The binder covered a surface of an SCP domain-containing protein from Poales, made up of helices, the strands beside them and the surrounding loops. This surface mixed nonpolar side chains with lysines and arginines.

Target sequence, possibly a single domain of the protein: MHSPSGRPYGENLFGGTGSSWSARDAVKSWVDEKQYYNYGSNSCAEGKECGHYTQVVWRNTKTIGCARNICNNGGIFIICSYNPPGNFIGERPY

Starting design, an 82-residue minibinder: DIEKVKEILKGLDFKIIEDDDDDDGRSVIIAESEDGDIMVVAVLYDDNEAAFMVAKDDTIYQIVVVGVKDIKEIFDKKKKKI

Modelled complex:
């Protein structure tokens, strides 16, 4: 999987089956990754993902554009694009 | 400082749902409007800077604020658009 061509660093994605998922669910899901993130080592707990949270708190990001879409199968897909992008490898979010 | 941002949000009729104050100097605040239509996530980087992400209905809007003292003015302007 690659991100640079059409999906640069600085995107947070959320998707769910069924139509009951909200923008608030997406944001909560992303922020909840904080519990797995270790700032001192700039690392994520083994087996977990923290990239959504680190992008939310990325200090250099100044604007966010988001959209919510309903998929053909009735599920939802939420994307937020961050500008300037964050989550550069080896850089701290703040 | 986190308490100053919380006071500003309360003055804009937001209810603080959760706050997480880390020893590393970063704080995250989750707040909702009284009617529950708007959710705000505020991230504090230091005493002078905060960033905000706003979710309303099925849409997420972003308001990036660089100065804590400017938060009320920026929210008043953005609230009209949202």
């Amino acid at each position: 999987m690659h991100s640079p061509s059409g999906r640069p660093y600085g995107e947070n994605l959320f998707g769910g089956t069924g139509s009951s998922w909200s923008a608030r669910d997406a944001v909560k899901s992303w922020v909840d990754e904080k519990q797995y993130y270790n700032y001192g080592s700039n690392s994520c707990a083994e087996g977990k993902e923290c990239g959504h949270y680190t992008q939310v708190v990325w200090r250099n990001t100044k604007t966010i554009g988001c959209a919510r879409n309903i998929c053909n199968n009735g599920g939802i897909f939420i994307i937020c694009s961050y500008n300037p992008p964050g989550n550069f490898i080896g850089e701290r979010p703040y | 400082d986190i308490e100053k941002v919380k006071e500003i949000l309360k003055g804009l009729d937001f209810k603080i749902i959760e706050d997480d104050d880390d020893d590393d100097g970063r704080s995250v605040i989750i707040a909702e409007s009284e009617d529950g239509d708007i959710m705000v996530v505020a991230v504090l980087y230091d005493d002078n800077e905060a960033a905000f992400m706003v979710a309303k209905d099925d849409t997420i809007y972003q308001i990036v604020v660089v100065g804590v003292k400017d938060i009320k003015e920026i929210f008043d302007k953005k609230k009209k658009k949202i």

All structures and outcomes were computed, not measured, with each effect obtained by comparing predicted interfaces. Each mutant was made from the incumbent, the best design up to that point.

Mutant 1 carried V41I, Y45K and V64L, and scored below the starting design. Binder Y45 had rested against target R59 and Y94 and hydrogen-bonded to the backbone of target V57, whereas the lysine bonded to the backbone of target W58 and T61. Binder residue 41 moved from target V31 to V27, and binder E49 lost its salt bridge to target R59. The new bonds may not have repaid the lost aromatic packing.

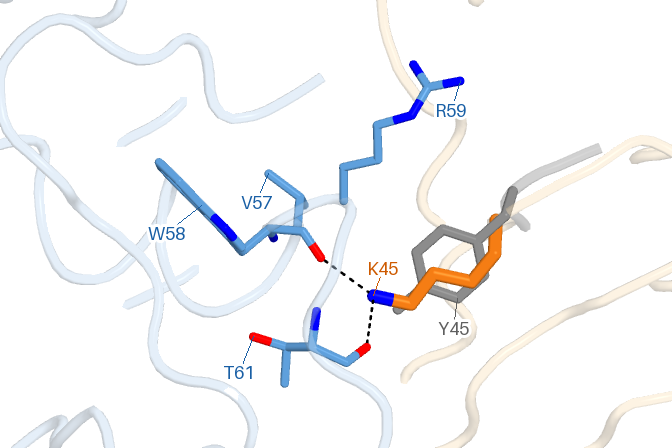
Y45K is shown near target V57, W58, R59 and T61, with the old binder laid onto the new pose, the old side chain gray, the new one orange and target residues blue. The close-ups each come from a single predicted structure, whose polar contacts are dashed; the text goes by what most predictions agree on, which may be fewer bonds.

Mutant 2 combined D24W, I30L and I60Y, and predicted affinity fell. In the incumbent, binder D24 lay against target Y39, and I60, on the binder's fifth strand, sat among target A23, V27, C66 and C80. Tyrosine may have been too bulky there, but the mutant could not be placed reliably on the target.

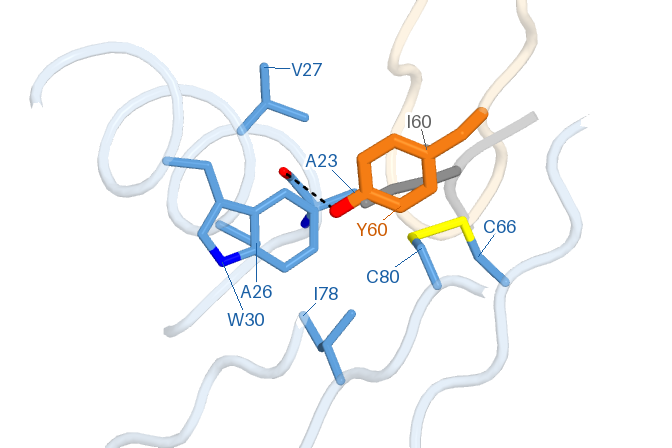
I60Y is shown among target A23, V27, W30, C66 and C80.

Mutant 3, with R26S, E32Q, A55K and I60E, scored far below the incumbent. Its binding geometry was uncertain. The swaps removed the charge that paired binder E32 with target R24, put a lysine near that same arginine, and replaced the well-packed I60 with an acid. Any of these could have been costly.

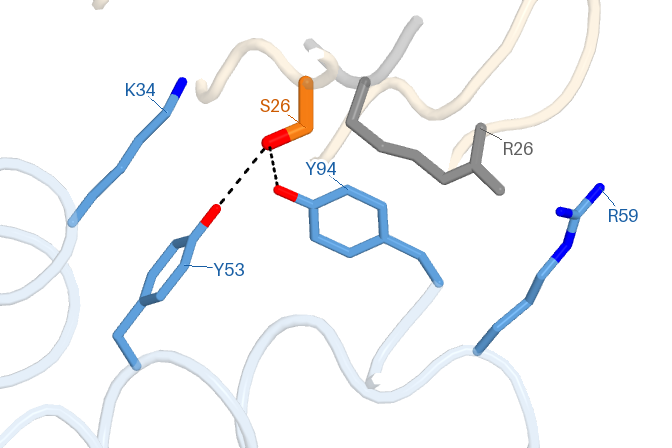
R26S is shown with target K34, Y53, R59 and Y94.

Mutant 4 carried D24N, G36F and V64L and was expected to be a weaker binder. Binder N24 still lay against target Y39, and binder residue 64 still only grazed target K62. The clearest loss was the backbone hydrogen bond from binder G36 to target R24, although binder D37 gained a salt bridge to that arginine. The loop may have relied on glycine's flexibility.

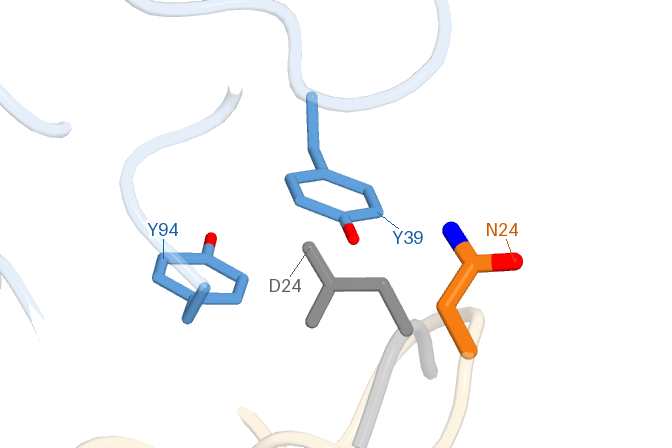
D24N is shown beside target Y39 and Y94.

In mutant 5, Y45L, M53L and I60V lowered predicted affinity. No dependable arrangement of the complex emerged. All three swaps shortened interface side chains, including binder M53, which had packed against target V27 and V56. Their effects could not be separated, and the starting design remained the incumbent.

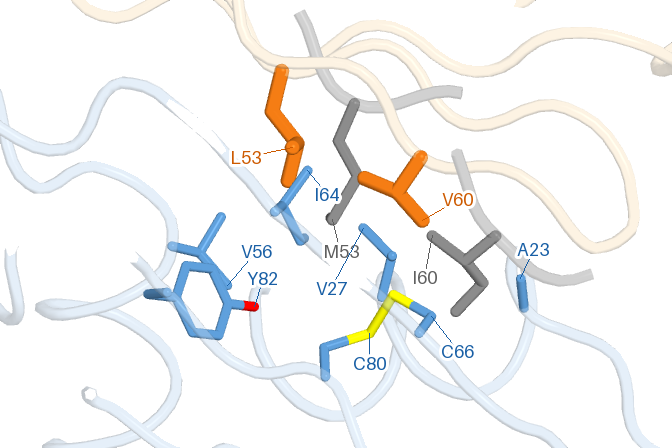
I60V and M53L are shown with target A23, V27, V56, I64 and C66.

Mutant 6 introduced V43T, D57E and Q62M and scored above the incumbent. Binder T43 kept the contact with target V57, and binder E57 only brushed target S22 and A23. Binder Q62 had touched target T63 and I64, while methionine packed against I64 alone, plausibly a better match for that nonpolar side chain. Binder E49 also gained a salt bridge to target K62, though binder D22 lost its bridge to target K34. All three swaps were carried forward.

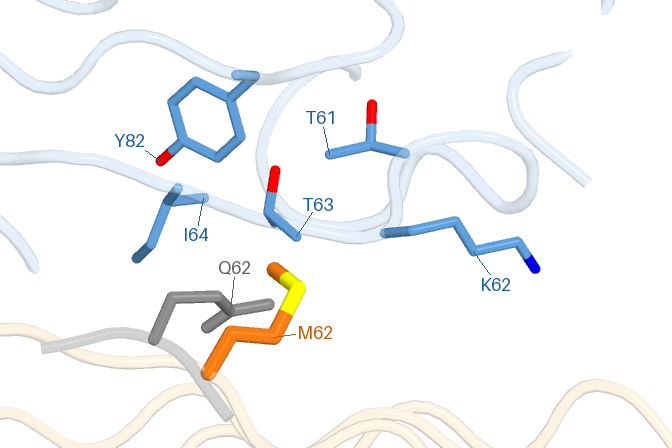
Q62M is shown with target T61, K62, T63, I64 and Y82.

Mutant 7, with D22L, R26L and Y61H, scored about level with the new incumbent. Binder L26 preserved the arginine's contact with target Y94 and added target V57, while binder D20 stopped packing against target K34. Gains and losses may have cancelled, and the swaps were not kept.

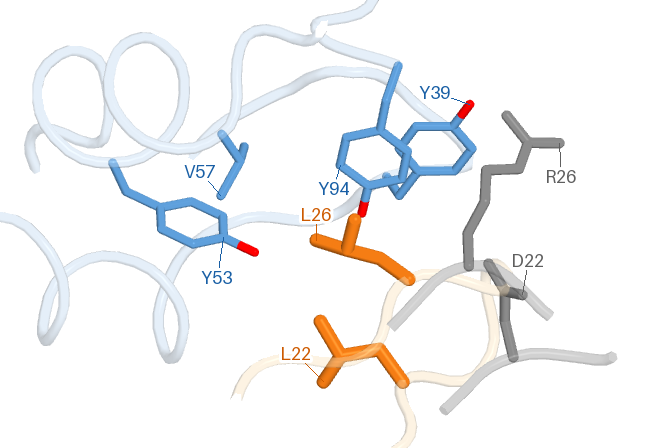
R26L and D22L are shown near target Y39, Y53, V57 and Y94.

Mutant 8 carried M39D, Y45E, T59F and M62N, and predicted affinity fell sharply. Its position on the target was unresolved. In the incumbent, binder M39 lay across target R24, V27 and K28, Y45 covered target V57, R59 and Y94, and M62 met target I64. Smaller polar replacements probably stripped packing from several parts of the interface at once.

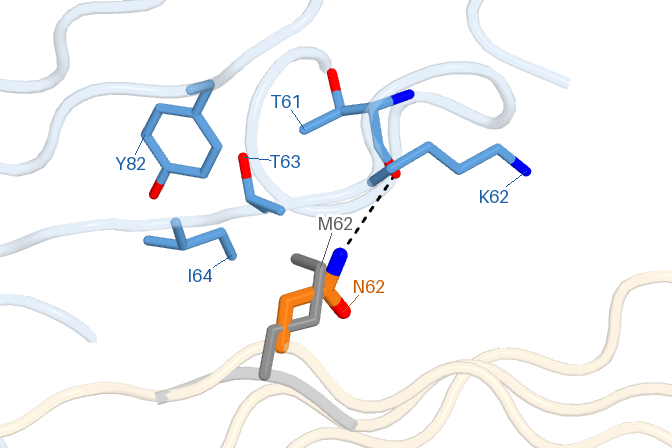
M62N is shown beside target T61, K62, T63, I64 and Y82.

Mutant 9 combined D20N, Y45W, E49H and Y61R, leaving predicted affinity essentially unchanged. Binder W45 retained the tyrosine's contacts, including the hydrogen bond to the backbone of target V57, and added target W58. Binder N20 and H49 still touched target K34 and R59, respectively, but without salt bridges. Position 45 thus appeared to accept another aromatic ring, and the incumbent stayed.

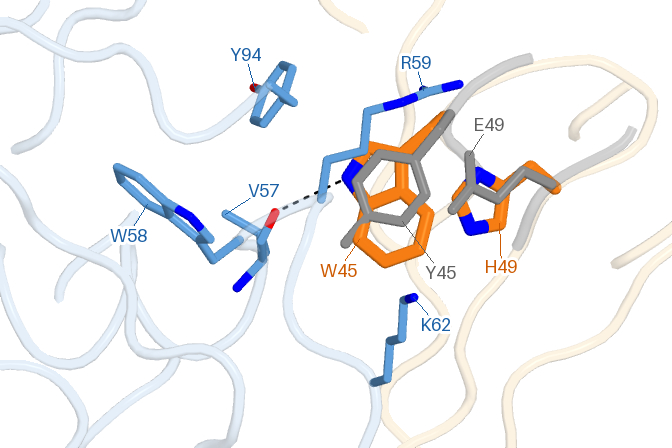
Y45W and E49H are shown with target V57, W58, R59, K62 and Y94.

Mutant 10, bearing D37E, V41Y and M62E, was expected to be a much weaker binder. The modelled complex was too uncertain to read for contacts. Binder V41 had packed against target V31 from the third strand, where a tyrosine may not have fitted, and M62E brought a charge next to nonpolar target I64.

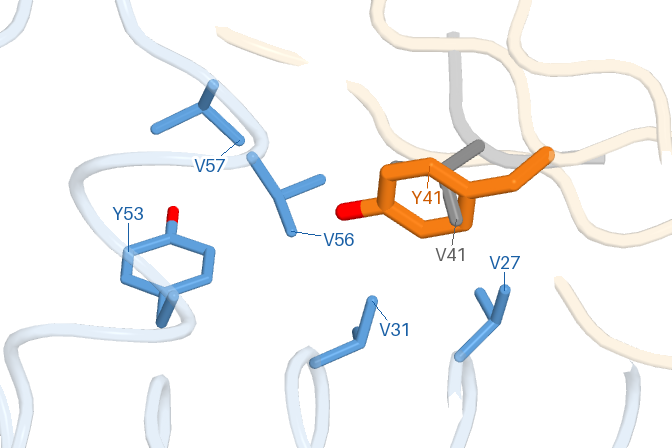
V41Y is shown among target V27, V31, Y53, V56 and V57.

Mutant 11 carried S27G, M39F and V65E and scored far above the incumbent. Binder V65 had made no lasting contact, but the glutamate formed a salt bridge with target K62, which binder E49 released. Binder F39 covered the same target R24, V27 and K28 as the methionine, and binder residue 27 had no stable partner before or after. The new ion pair and the ring's broad face were both plausible contributors. This mutant became the incumbent.

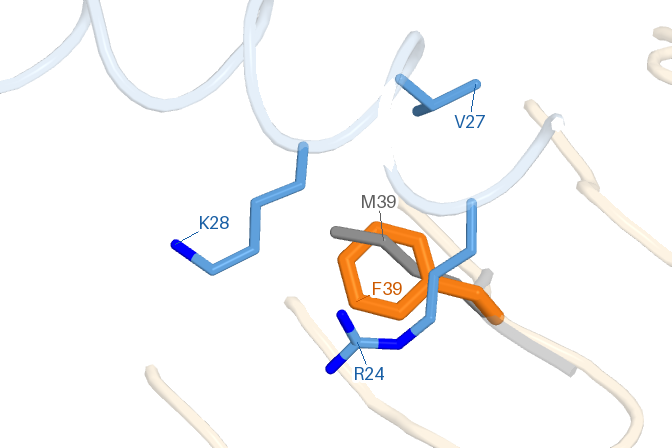
M39F is shown against target R24, V27 and K28.

With F39L, M53L, T59K and I60V in mutant 12, predicted affinity rose. Binder L39 held the phenylalanine's contacts, L53 kept only target V27, and K59 made no consistent contact. Binder V60 retained target A23, V27 and C66, exchanging W30 and C80 for I64. The backbones of binder G36 and D37 gained hydrogen bonds to target R24, while binder Y45 lost its bond to target V57.

Smaller nonpolar side chains may have let the sheet settle closer around target R24. M53L and I60V had also appeared in mutant 5, so that earlier decline probably reflected Y45L or the different background. All four swaps were carried forward.

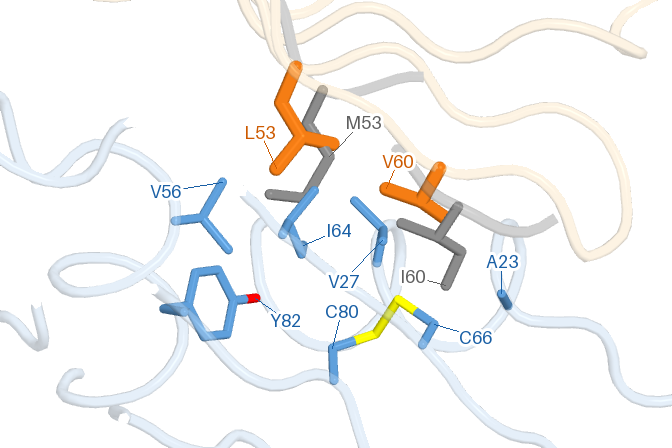
I60V and M53L are shown among target A23, V27, V56, I64, C66 and Y82.

Mutant 13, with D37N, E49R and A55N, scored far below the incumbent. Binder residue 37 lost its backbone bond to target R24, and residue 55 no longer packed against target R24 and V27. Reversing the charge at binder position 49 replaced the salt bridge to target R59 with hydrogen bonds to the backbone of target W58 and T61. The whole binder shifted, perhaps because it had lost its hold at both ends of the site.

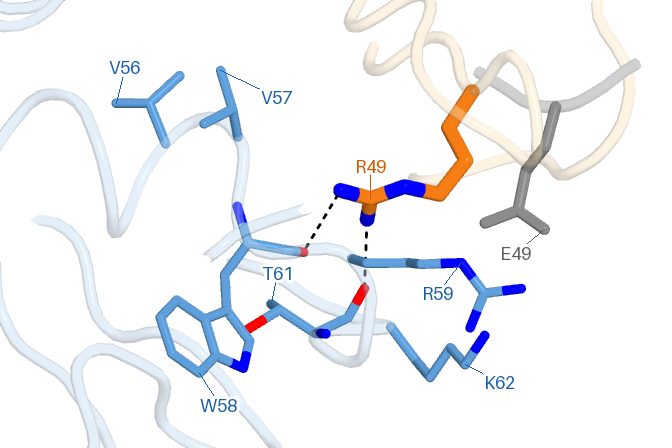
E49R is shown near target W58, R59, T61 and K62, with the old binder laid onto the new pose.

Mutant 14 combined E18Q, A55S and V60T, and predicted affinity fell steeply. Binder residue 18 traded its salt bridge with target K34 for hydrogen bonds to target K28 and D32, and the binder again moved. Binder S55 lost the alanine's packing, while T60 only skimmed target I64, G65 and C66. Threonine is about the size of valine, which suggested that polarity was unwelcome on this patch.

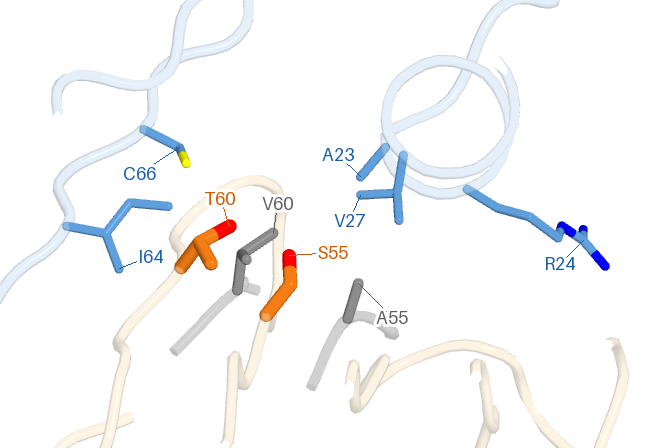
V60T and A55S are shown with target A23, R24, V27, I64 and C66.

Mutant 15 carried E57D, M62E and K69E and was expected to be a far weaker binder. Binder D57 preserved the backbone hydrogen bonds to target A23 and R24, and binder residue 69 had no regular target partner in either form. Binder M62 had stretched along target T61, K62, T63, I64 and Y82, but the glutamate reached only I64. That loss was the likeliest cause, in keeping with the polar replacements in mutants 8 and 10.

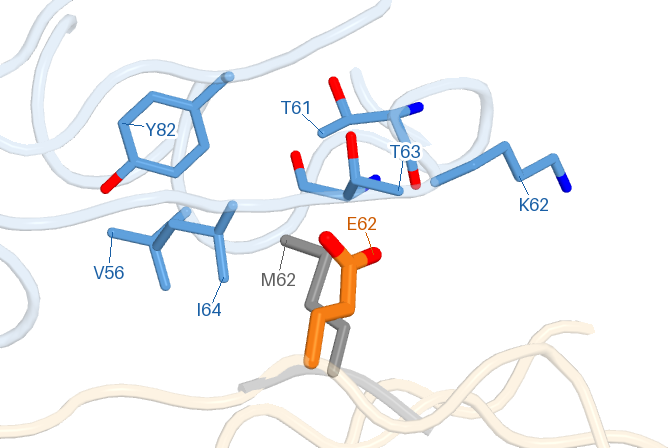
M62E is shown with target T61, K62, T63, I64 and Y82.

Mutant 16, with E18K, I38V and L53S, scored far below the incumbent. Binder K18 left target K34 to pair with target D32 and touch V31. Binder S53 lost the leucine's contact with target V27, and binder M62 came away from target Y82, while binder residue 38 had been marginal to begin with. The substitute salt bridge apparently could not offset the lost pairing and packing.

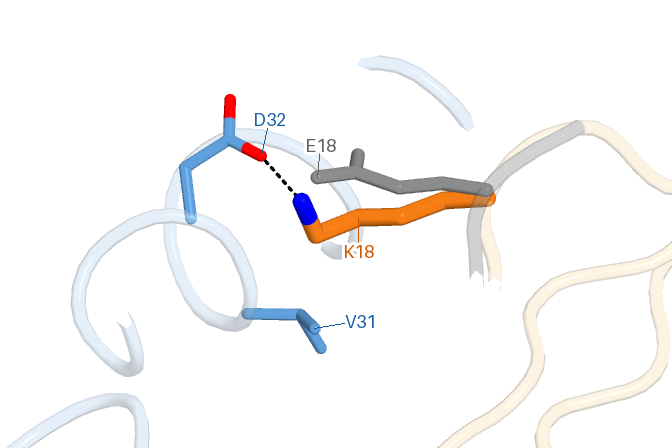
E18K is shown near target V31 and D32, with the old binder laid onto the new pose.

In mutant 17, L39E, Y45V and E49Q lowered predicted affinity. Binder E39 stayed against target R24 and K28 and bonded to the K28 backbone, but lost target V27. Binder V45 kept target R59 without reaching Y94, and neutral Q49 gave up the salt bridge to target R59. Each swap removed an interaction, so the cost may have been shared.

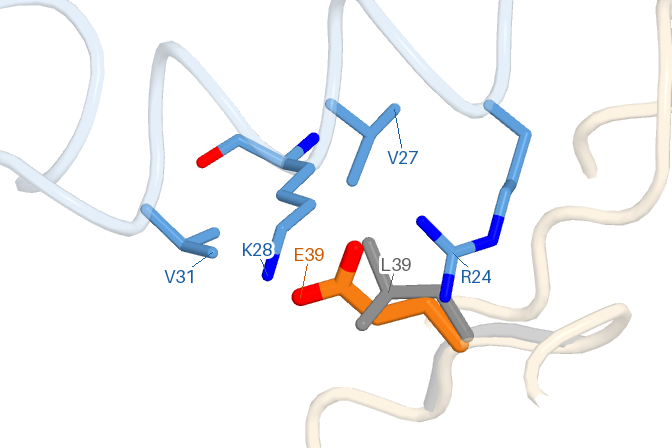
L39E is shown against target R24, V27, K28 and V31.

Mutant 18 carried E18G, G27A and D37Q and scored below the incumbent. Binder residue 18 lost its salt bridge to target K34, and binder residue 37 its backbone bond to target R24. Binder V28, next to the new alanine, withdrew from target Y53 and V57. Regained contacts, including a bridge from binder D46 to target R59, seemed not to compensate.

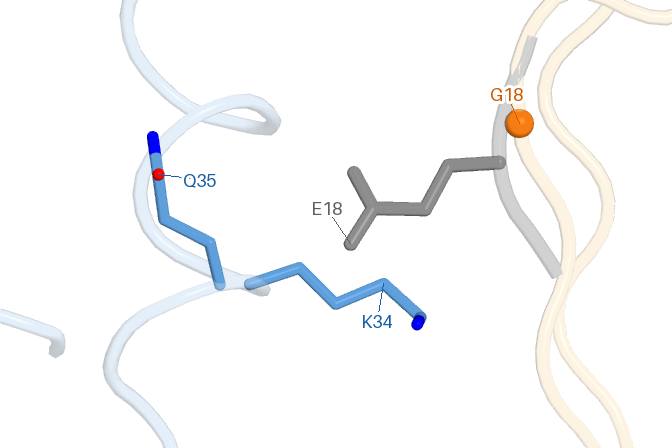
E18G is shown beside target K34 and Q35.

The best design overall was mutant 12, which scored far above the start and differed from it by S27G, M39L, V43T, M53L, D57E, T59K, I60V, Q62M and V65E.

Final sequence: DIEKVKEILKGLDFKIIEDDDDDDGRGVIIAESEDGDILVVATLYDDNEAAFLVAKEDKVYMIVEVGVKDIKEIFDKKKKKI

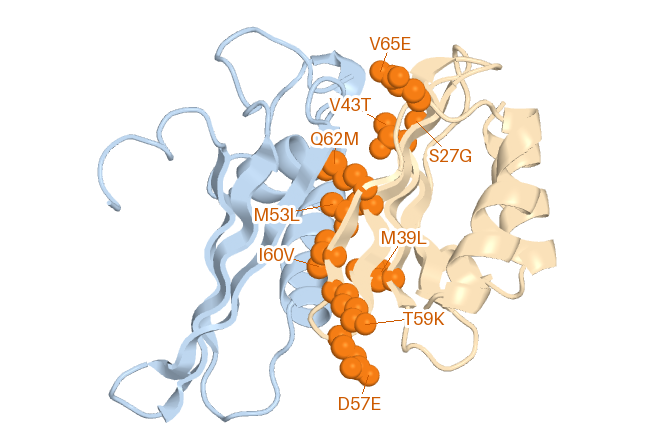
The whole final complex is shown with the target pale blue, the binder pale orange and the side chains that differ from the start as orange spheres.

Because swaps always came in groups, the preferences at single positions remained inferences. The predictions favored a binder sheet with a nonpolar center laid over target A23, V27, V31 and I64. On the binder, this meant leucine or phenylalanine at 39, valine at 41, leucine or methionine at 53, alanine at 55, valine or isoleucine at 60, and methionine at 62. An aromatic ring at binder position 45 suited target R59 and Y94.

Around that center, the predictions favored acids facing the target's basic residues: binder E18 and D20 with target K34, E32 with target R24, E49 with target R59, D58 with target R68, and E65 with target K62. The binder's loops at 36, 37 and 57 added backbone hydrogen bonds around target A23 and R24. The changes to avoid, on these predictions, were polar or charged side chains at binder positions 39, 53, 55, 60 and 62, tyrosine at 41 or 60, loss of the ring at 45, loss of the acid at 18, and a charge reversal at 49.